Client: The target is a pyridoxamine 5'-phosphate oxidase family protein.

Target sequence: MKLGDYFEKKRGIGVLATANASGEVAIALYARPHAAGGRTIEFIMADRLSRRNLVKNPHAAYLFVERGDGYRGRRLYLTKTGEERDSGRIDALRRTRLGARRRSSGPRFLVSFRVDRVLPLVGPPSGGSRRAGGAGKDVHDGGR

Starting minibinder: MTPEEEFLEFLKEMVYGGLVPISDEERKEAIELIKEIKEMMKQPGYNPDKVQDLKDEIIEVLNQ

Backbone model:
Amino acid sequence: MKLGDYFEKKRGIGVLATANASGEVAIALYARPHAAGGRTIEFIMADRLSRRNLVKNPHAAYLFVERGDGYRGRRLYLTKTGEERDSGRIDALRRTRLGARRRSSGPRFLVSFRVDRVLPLVGPPSGGSRRAGGAGKDVHDGGR
Amino acid sequence: MTPEEEFLEFLKEMVYGGLVPISDEERKEAIELIKEIKEMMKQPGYNPDKVQDLKDEIIEVLNQ
């Protein structure tokens, strides 16, 4: 399932992790991101700690826990690729008409991320998941 | 209490308890959204996807 389809279909709670330039970590609740084509997702962010961390340190992680008691979900590893202050797309991205009509009390940023990795929330050992039939493709691909 | 009702109670505690550094205007917005979720959840068979959408908007108001 593509990430955009996943986040539009799954109910749950998300946590975004960011860090400042010194590596001091921060976490906060963040709503499900919006897919922007390819391996890109976007968050709507206020001008607060997480967004300010991302100005100097583009690395983030998003932990999403699906509704229920099955420990289902995903962990996304992210790199910021850009942002747009008060983007005209924000109202259209909000999932409710009431949200699209509300007036924010300050600037909102549409922050774009490349998705570097996707892991399950609680992963079994994945040691055999990439066994490429013993082809050893990576062995001869040293000139990458 | 359903997981959605539990999460709503958690959001109410954060908003009313002042645990999140938001403006008074943002607090009022979050409170109004919480009230809308409560009204929606009073209807038997409410759509949980629409409740999730409203929760997402509250989180957007609160996010740090």
């Amino acid at each position: 399932m593509k990430l955009g389809d996943y986040f539009e279909k799954k109910r749950g709670i998300g946590v975004l992790a960011t860090a400042n330039a010194s590596g001091e970590v921060a976490i906060a609740l963040y709503a499900r991101p919006h897919a922007a084509g390819g391996r890109t997702i976007e968050f709507i962010m206020a001008d607060r700690l997480s967004r300010r961390n991302l100005v100097k340190n583009p690395h983030a992680a998003y932990l999403f826990v699906e509704r229920g008691d099955g420990y289902r979900g995903r962990r996304l590893y992210l790199t910021k690729t850009g942002e747009e202050r008060d983007s005209g797309r924000i109202d259209a991205l909000r999932r409710t008409r009431l949200g699209a009509r509300r007036r924010s009390s300050g600037p909102r940023f549409l922050v774009s991320f490349r998705v570097d990795r996707v892991l399950p929330l609680v992963g079994p050992p994945s040691g055999g998941s990439r066994r490429a039939g013993g082809a050893g493709k990576d062995v001869h691909d040293g000139g990458r | 209490m359903t997981p959605e009702e539990e999460f709503l109670e958690f959001l109410k505690e954060m908003v009313y308890g002042g645990l999140v550094p938001i403006s008074d205007e943002e607090r009022k917005e979050a409170i109004e959204l919480i009230k809308e979720i409560k009204e929606m959840m009073k209807q038997p068979g409410y759509n949980p996807d629409k409740v999730q959408d409203l929760k997402d908007e509250i989180i957007e108001v609160l996010n740090q």

Consultant: All structures and outcomes here are computed rather than measured, with each substitution's effect inferred from how a structure prediction model scores the interface.

Client: The first trial is M14I, in the binder's first helix. What happens?

Consultant: It is inferior by the score. Binder M14 only grazes target L29, yet with isoleucine the binder cannot be placed reliably. So faint a contact does little to explain the result.

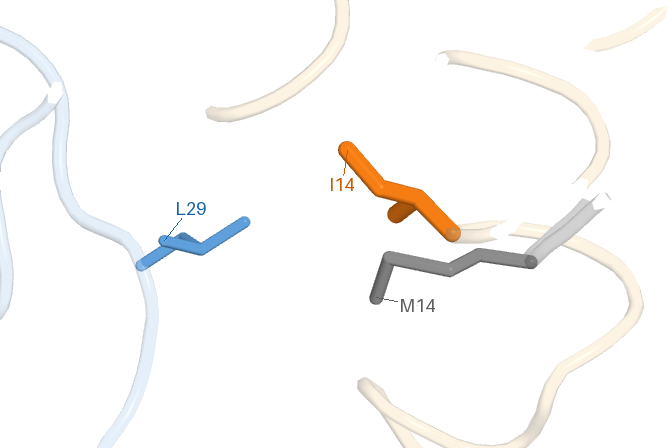
M14I beside target L29, with the old side chain gray, the new one orange and target residues blue. Dashes in these pictures mark polar contacts in a single prediction; the discussion ignores those that don't recur across predictions.

Client: What about Q52Y, in the third helix?

Consultant: That is predicted to boost binding, and it becomes the best design so far. Glutamine lies against target R11 and R32 and hydrogen-bonds to the G12 backbone. Tyrosine instead rests on target R11, G12 and R67, where its ring may suit the flat ends of the arginines.

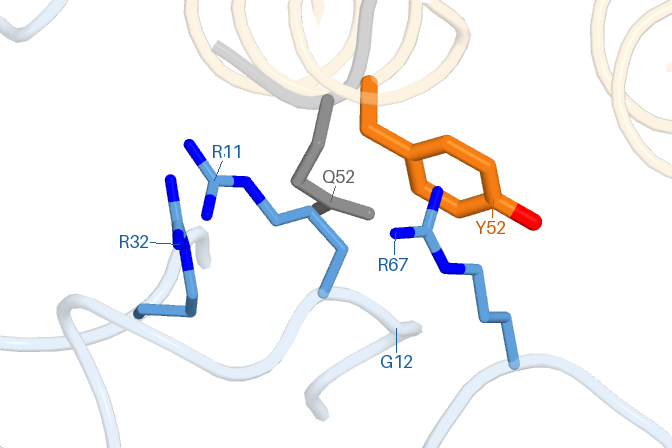
Q52Y with target R11, G12, R32 and R67.

Client: Keeping that, how does E29Y in the second helix fare?

Consultant: By the score, it is inferior. A salt bridge to target R102 gives way to contact with target L98, and the binder shifts. Salt bridges to target R108 and R11 also break, so the new packing probably fails to repay the lost charge pairing.

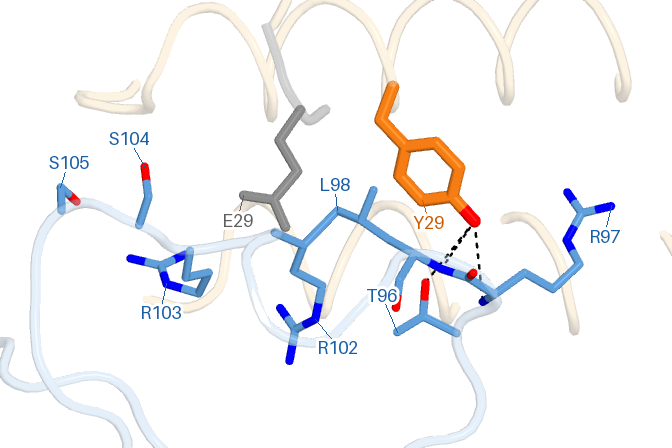
E29Y near target L98, R102 and neighboring loop residues.

Client: And E25D in the second helix, together with N63Q in the tail?

Consultant: The pair is superior by the score, and both carry forward. Binder E25 hardly reaches target S105, whereas D25 hydrogen-bonds to its backbone, touches S104 and pairs with R102. Binder Q63 keeps asparagine's contacts with target Y30 and R48, adding packing against M45 and A46 and hydrogen bonds to the I44 and A46 backbone. This trial cannot separate the two effects.

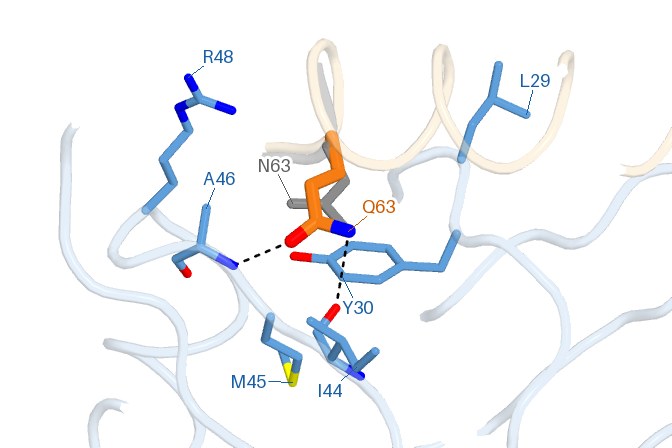
N63Q with target Y30, I44, M45, A46 and R48.

Client: What comes of L33K in the second helix, E60R in the third, and Q63N?

Consultant: They are predicted to diminish binding sharply, and no dependable placement emerges. Beforehand, binder L33 leans on target R101, Q63 lies along target I44 to A46, and E60 pairs with target R94 and R108. An arginine facing those two could be repelled, though the substitution is not isolated.

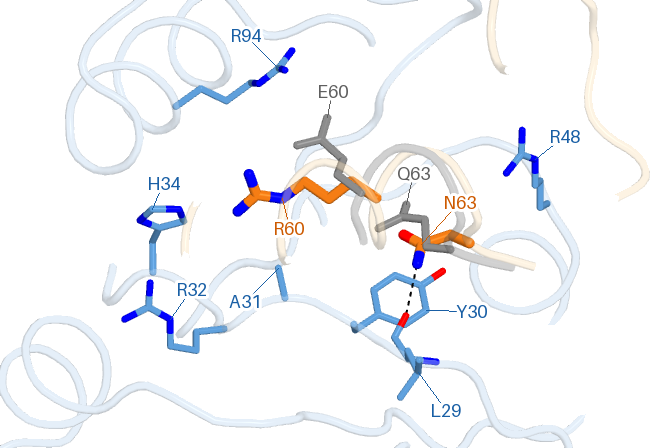
Q63N and E60R near target Y30, R48 and R94.

Client: How about L62G, at the end of the third helix?

Consultant: It is far inferior by the score, with no trustworthy bound arrangement. Binder L62 only brushes target R48, so direct contact explains little. Glycine may loosen the helix or remove packing within the binder.

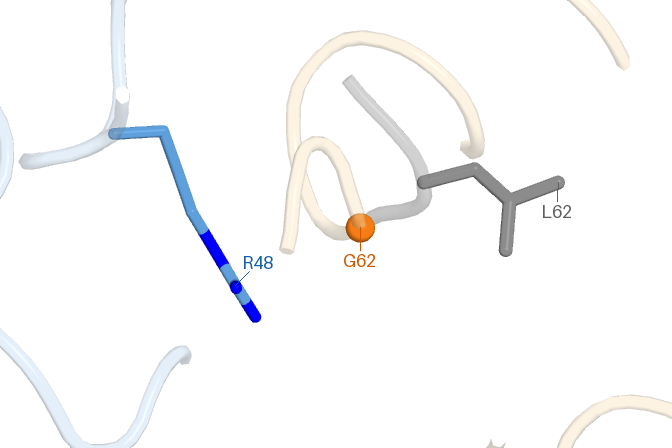
L62G beside target R48.

Client: Suppose E29A comes with D49K and L54S in the third helix?

Consultant: Predicted binding diminishes greatly, and the binder's position becomes uncertain. In the best design so far, E29 engages target R103 and S104, D49 forms salt bridges with target R11 and R67, and L54 rests on target T96. Removing two acids that face arginines, and making one of them a lysine, is a plausible cause.

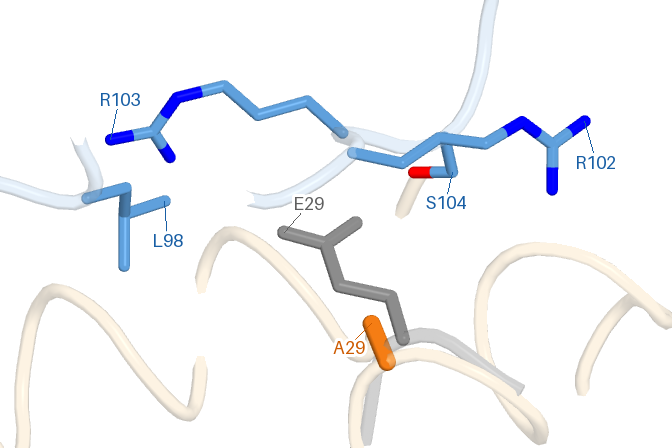
E29A laid onto the earlier design's pose, near target R102, R103 and S104.

Client: What do E6K in the first helix, D25E and E60Q do?

Consultant: This combination is inferior by the score. Binder position 6 has no lasting target contact either way, and position 25 loses its hold on target R102, S104 and S105. Binder Q60 touches target A31 and I44 but, being neutral, cannot replace the salt bridges to R94 and R108. Either loss could contribute.

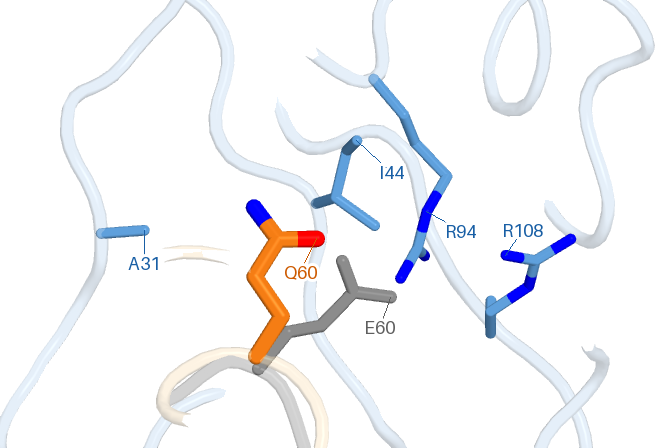
E60Q with target A31, I44, R94 and R108.

Client: And E26N in the second helix, with Q63R?

Consultant: Together they are predicted to diminish binding substantially. Binder position 26 gives up its salt bridge to target R48 and merely skims R102. Binder R63 still meets target Y30 and R48 but loses the contacts along I44 to A46. Both substitutions make the binder more positive, which probably suits this arginine-rich surface poorly.

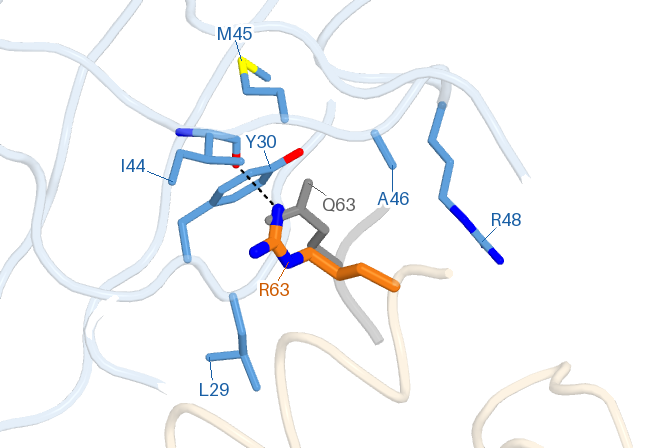
Q63R with target Y30, I44, M45, A46 and R48.

Client: What does D49G do alone?

Consultant: It comes out inferior by the score. Aspartate pairs with target R11 and R67, while glycine scarcely reaches R11. The acid appears useful here, although glycine might also destabilize the helix.

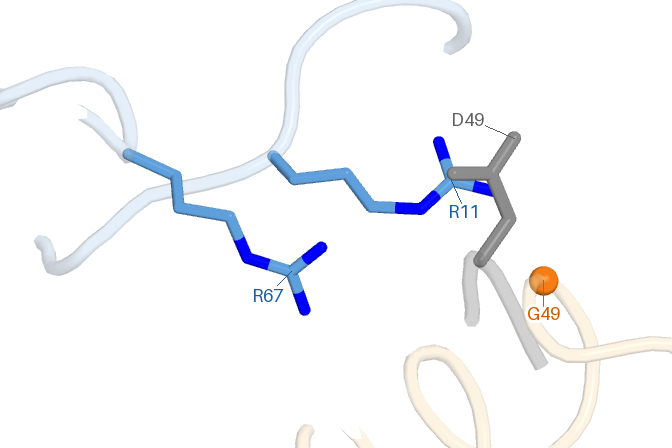
D49G beside target R11 and R67.

Client: How does F10M in the first helix fare with D53Q and E57R in the third?

Consultant: Binding is predicted to diminish markedly. Neither residue at binder position 10 makes a persistent contact. Position 53 trades salt bridges to target R11 and R32 for packing against R95. Position 57 loses its salt bridge to target R103 and hydrogen bond to T96, and brings a positive charge near R94. Charge mismatch is a likely contributor.

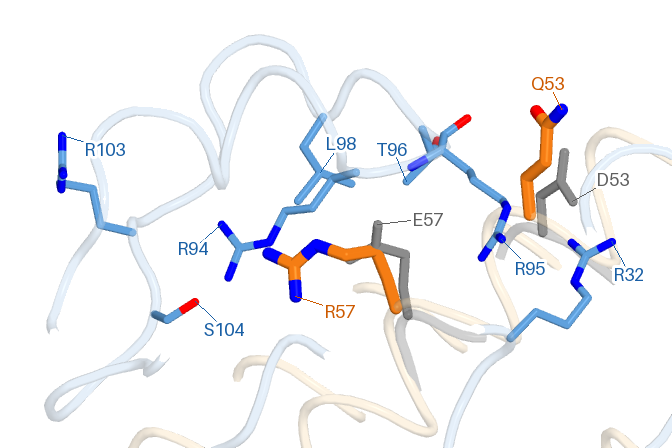
E57R and D53Q near target R32, R94, R95, T96 and R103.

Client: What if Q63N is the only substitution?

Consultant: The score is essentially unchanged, and Q63 stays. Asparagine loses the packing against target M45 and A46 but retains Y30 and the hydrogen bonds to I44, A46 and R48, so either amide seems adequate. That points to E25D for the earlier paired gain, though its salt bridge to target R102 vanishes here at no evident cost. It also suggests that L33K, E60R or both drove the drop in their trial.

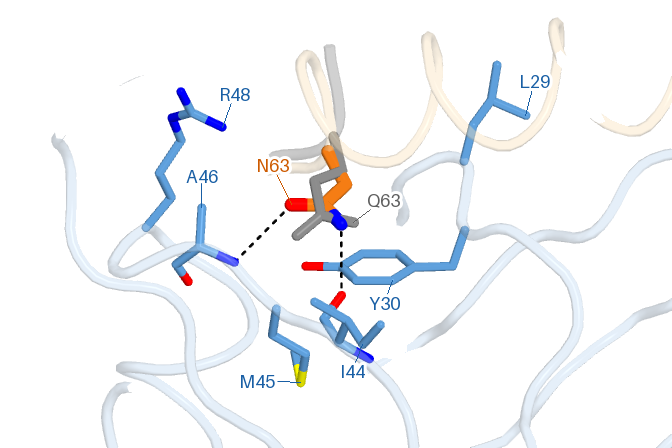
Q63N with target Y30, I44, M45, A46 and R48.

Client: What about D49W, E57Q and I59F, all in the third helix?

Consultant: That design is far inferior by the score. Binder W49 still touches target R11, and Q57 still meets target T96 and R103, but both positions lose their salt bridges. Binder F59 adds target I13 and A31 to isoleucine's contacts with L29 and Y30. Extra packing may not offset the lost charges, or the bulkier rings may fit poorly.

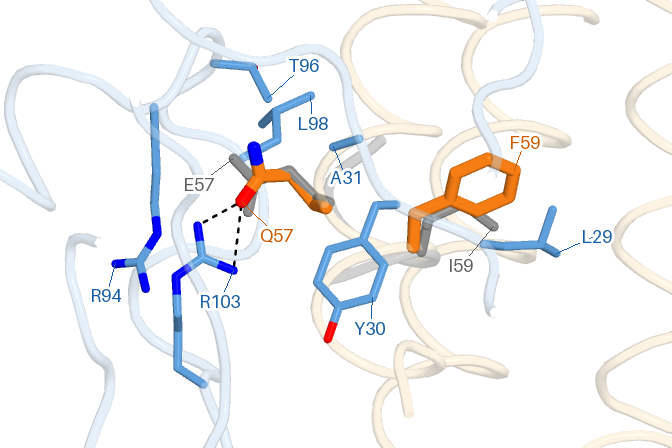
E57Q and I59F near target L29, Y30, A31, T96 and R103.

Client: And Y52Q, K55A and I58L, in that same helix?

Consultant: These are predicted to boost binding greatly, making this the best design so far. Binder Q52 leaves target R67 and regains R32 and the hydrogen bond to the G12 backbone. Binder P3 and F7 now settle against target R67, and F10 against target I13. Positions 55 and 58 make no sustained target contact before or after, so they may act through packing between the binder's helices. Since tyrosine was favored earlier, the gain cannot simply be assigned to glutamine.

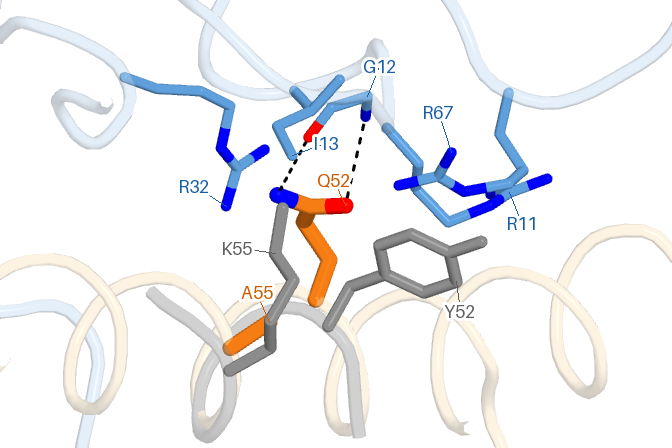
Y52Q and K55A near target R11, G12, I13, R32 and R67.

Client: From there, what follows from K50E, Q52Y and E60Q, again in the third helix?

Consultant: The result is inferior by the score. Binder position 50 has no regular target partner with either charge. Y52 returns to target R67 while binder P3 and F7 lose it, suggesting competition for that arginine. Binder Q60 touches target A31 but again lacks the salt bridges to R94 and R108, so tyrosine alone cannot be blamed.

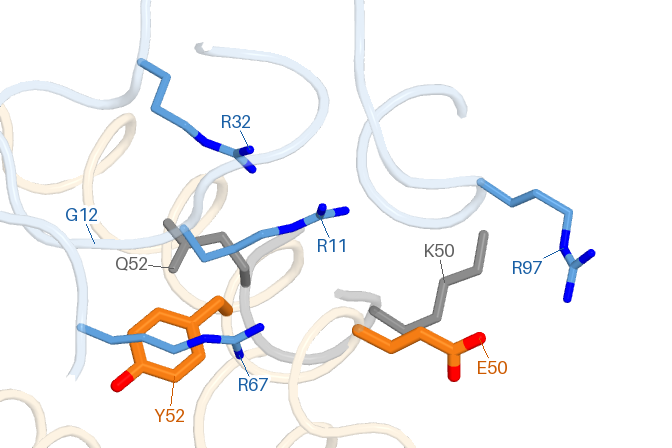
Q52Y and K50E near target R11, G12, R32 and R67.

Client: How about P3S in the first helix, I22P in the following loop, and I59N?

Consultant: They are predicted to diminish binding steeply. Binder S3 loses proline's contact with target R67, while position 22 only grazes target R48 in either form. Binder N59 keeps target Y30 and A31 but loses L29, perhaps because a polar amide suits that hydrophobic patch poorly. The backbone of binder P21 also loses its hydrogen bond to target R48, so any of the three could matter.

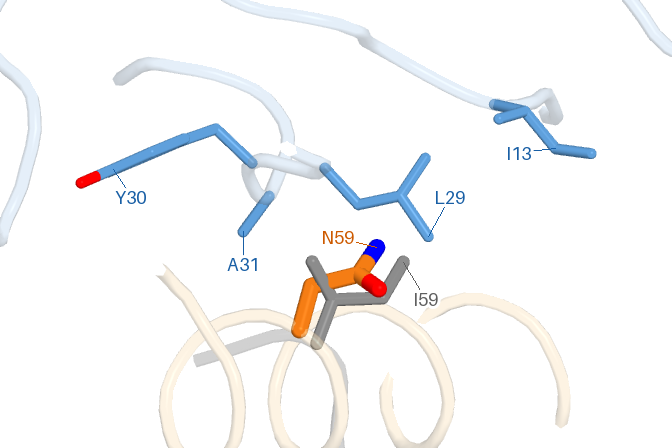
I59N with target I13, L29, Y30 and A31.

Client: Which design is best overall?

Consultant: The one carrying E25D, K55A, I58L and N63Q, with glutamine restored at position 52. It is far superior to the start by the score, and its interface is predicted with confidence.

Final sequence: MTPEEEFLEFLKEMVYGGLVPISDDERKEAIELIKEIKEMMKQPGYNPDKVQDLADELIEVLQQ

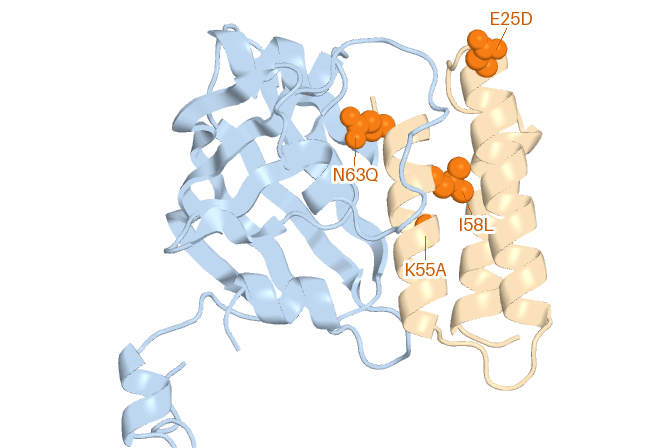
The final complex, with the target pale blue, the binder pale orange and side chains that differ from the start as orange spheres.

Client: So what does this target want from a binder?

Consultant: The predictions favor an acidic third helix facing the target's arginines. Binder D49 pairs with target R11, D53 with R32, D56 with R32 and R95, E57 with R101 and R103, and E60 with R94 and R108. From the second helix, binder E26 reaches target R48.

They also favor hydrophobic contact from binder I59 to target L29, Y30 and A31, from binder F10 to target I13 and L29, and from binder P3 and F7 to target R67. An amide at binder position 63 hydrogen-bonds to the target backbone, while position 52 takes glutamine or tyrosine, apparently depending on its neighbors. Binder A55 and L58 are favored as a set with Q52.

The predictions argue against neutralizing or reversing the interface acids, though much of that evidence comes from combined substitutions. They also favor keeping binder M14 and L62, where replacement is costly despite minimal target contact.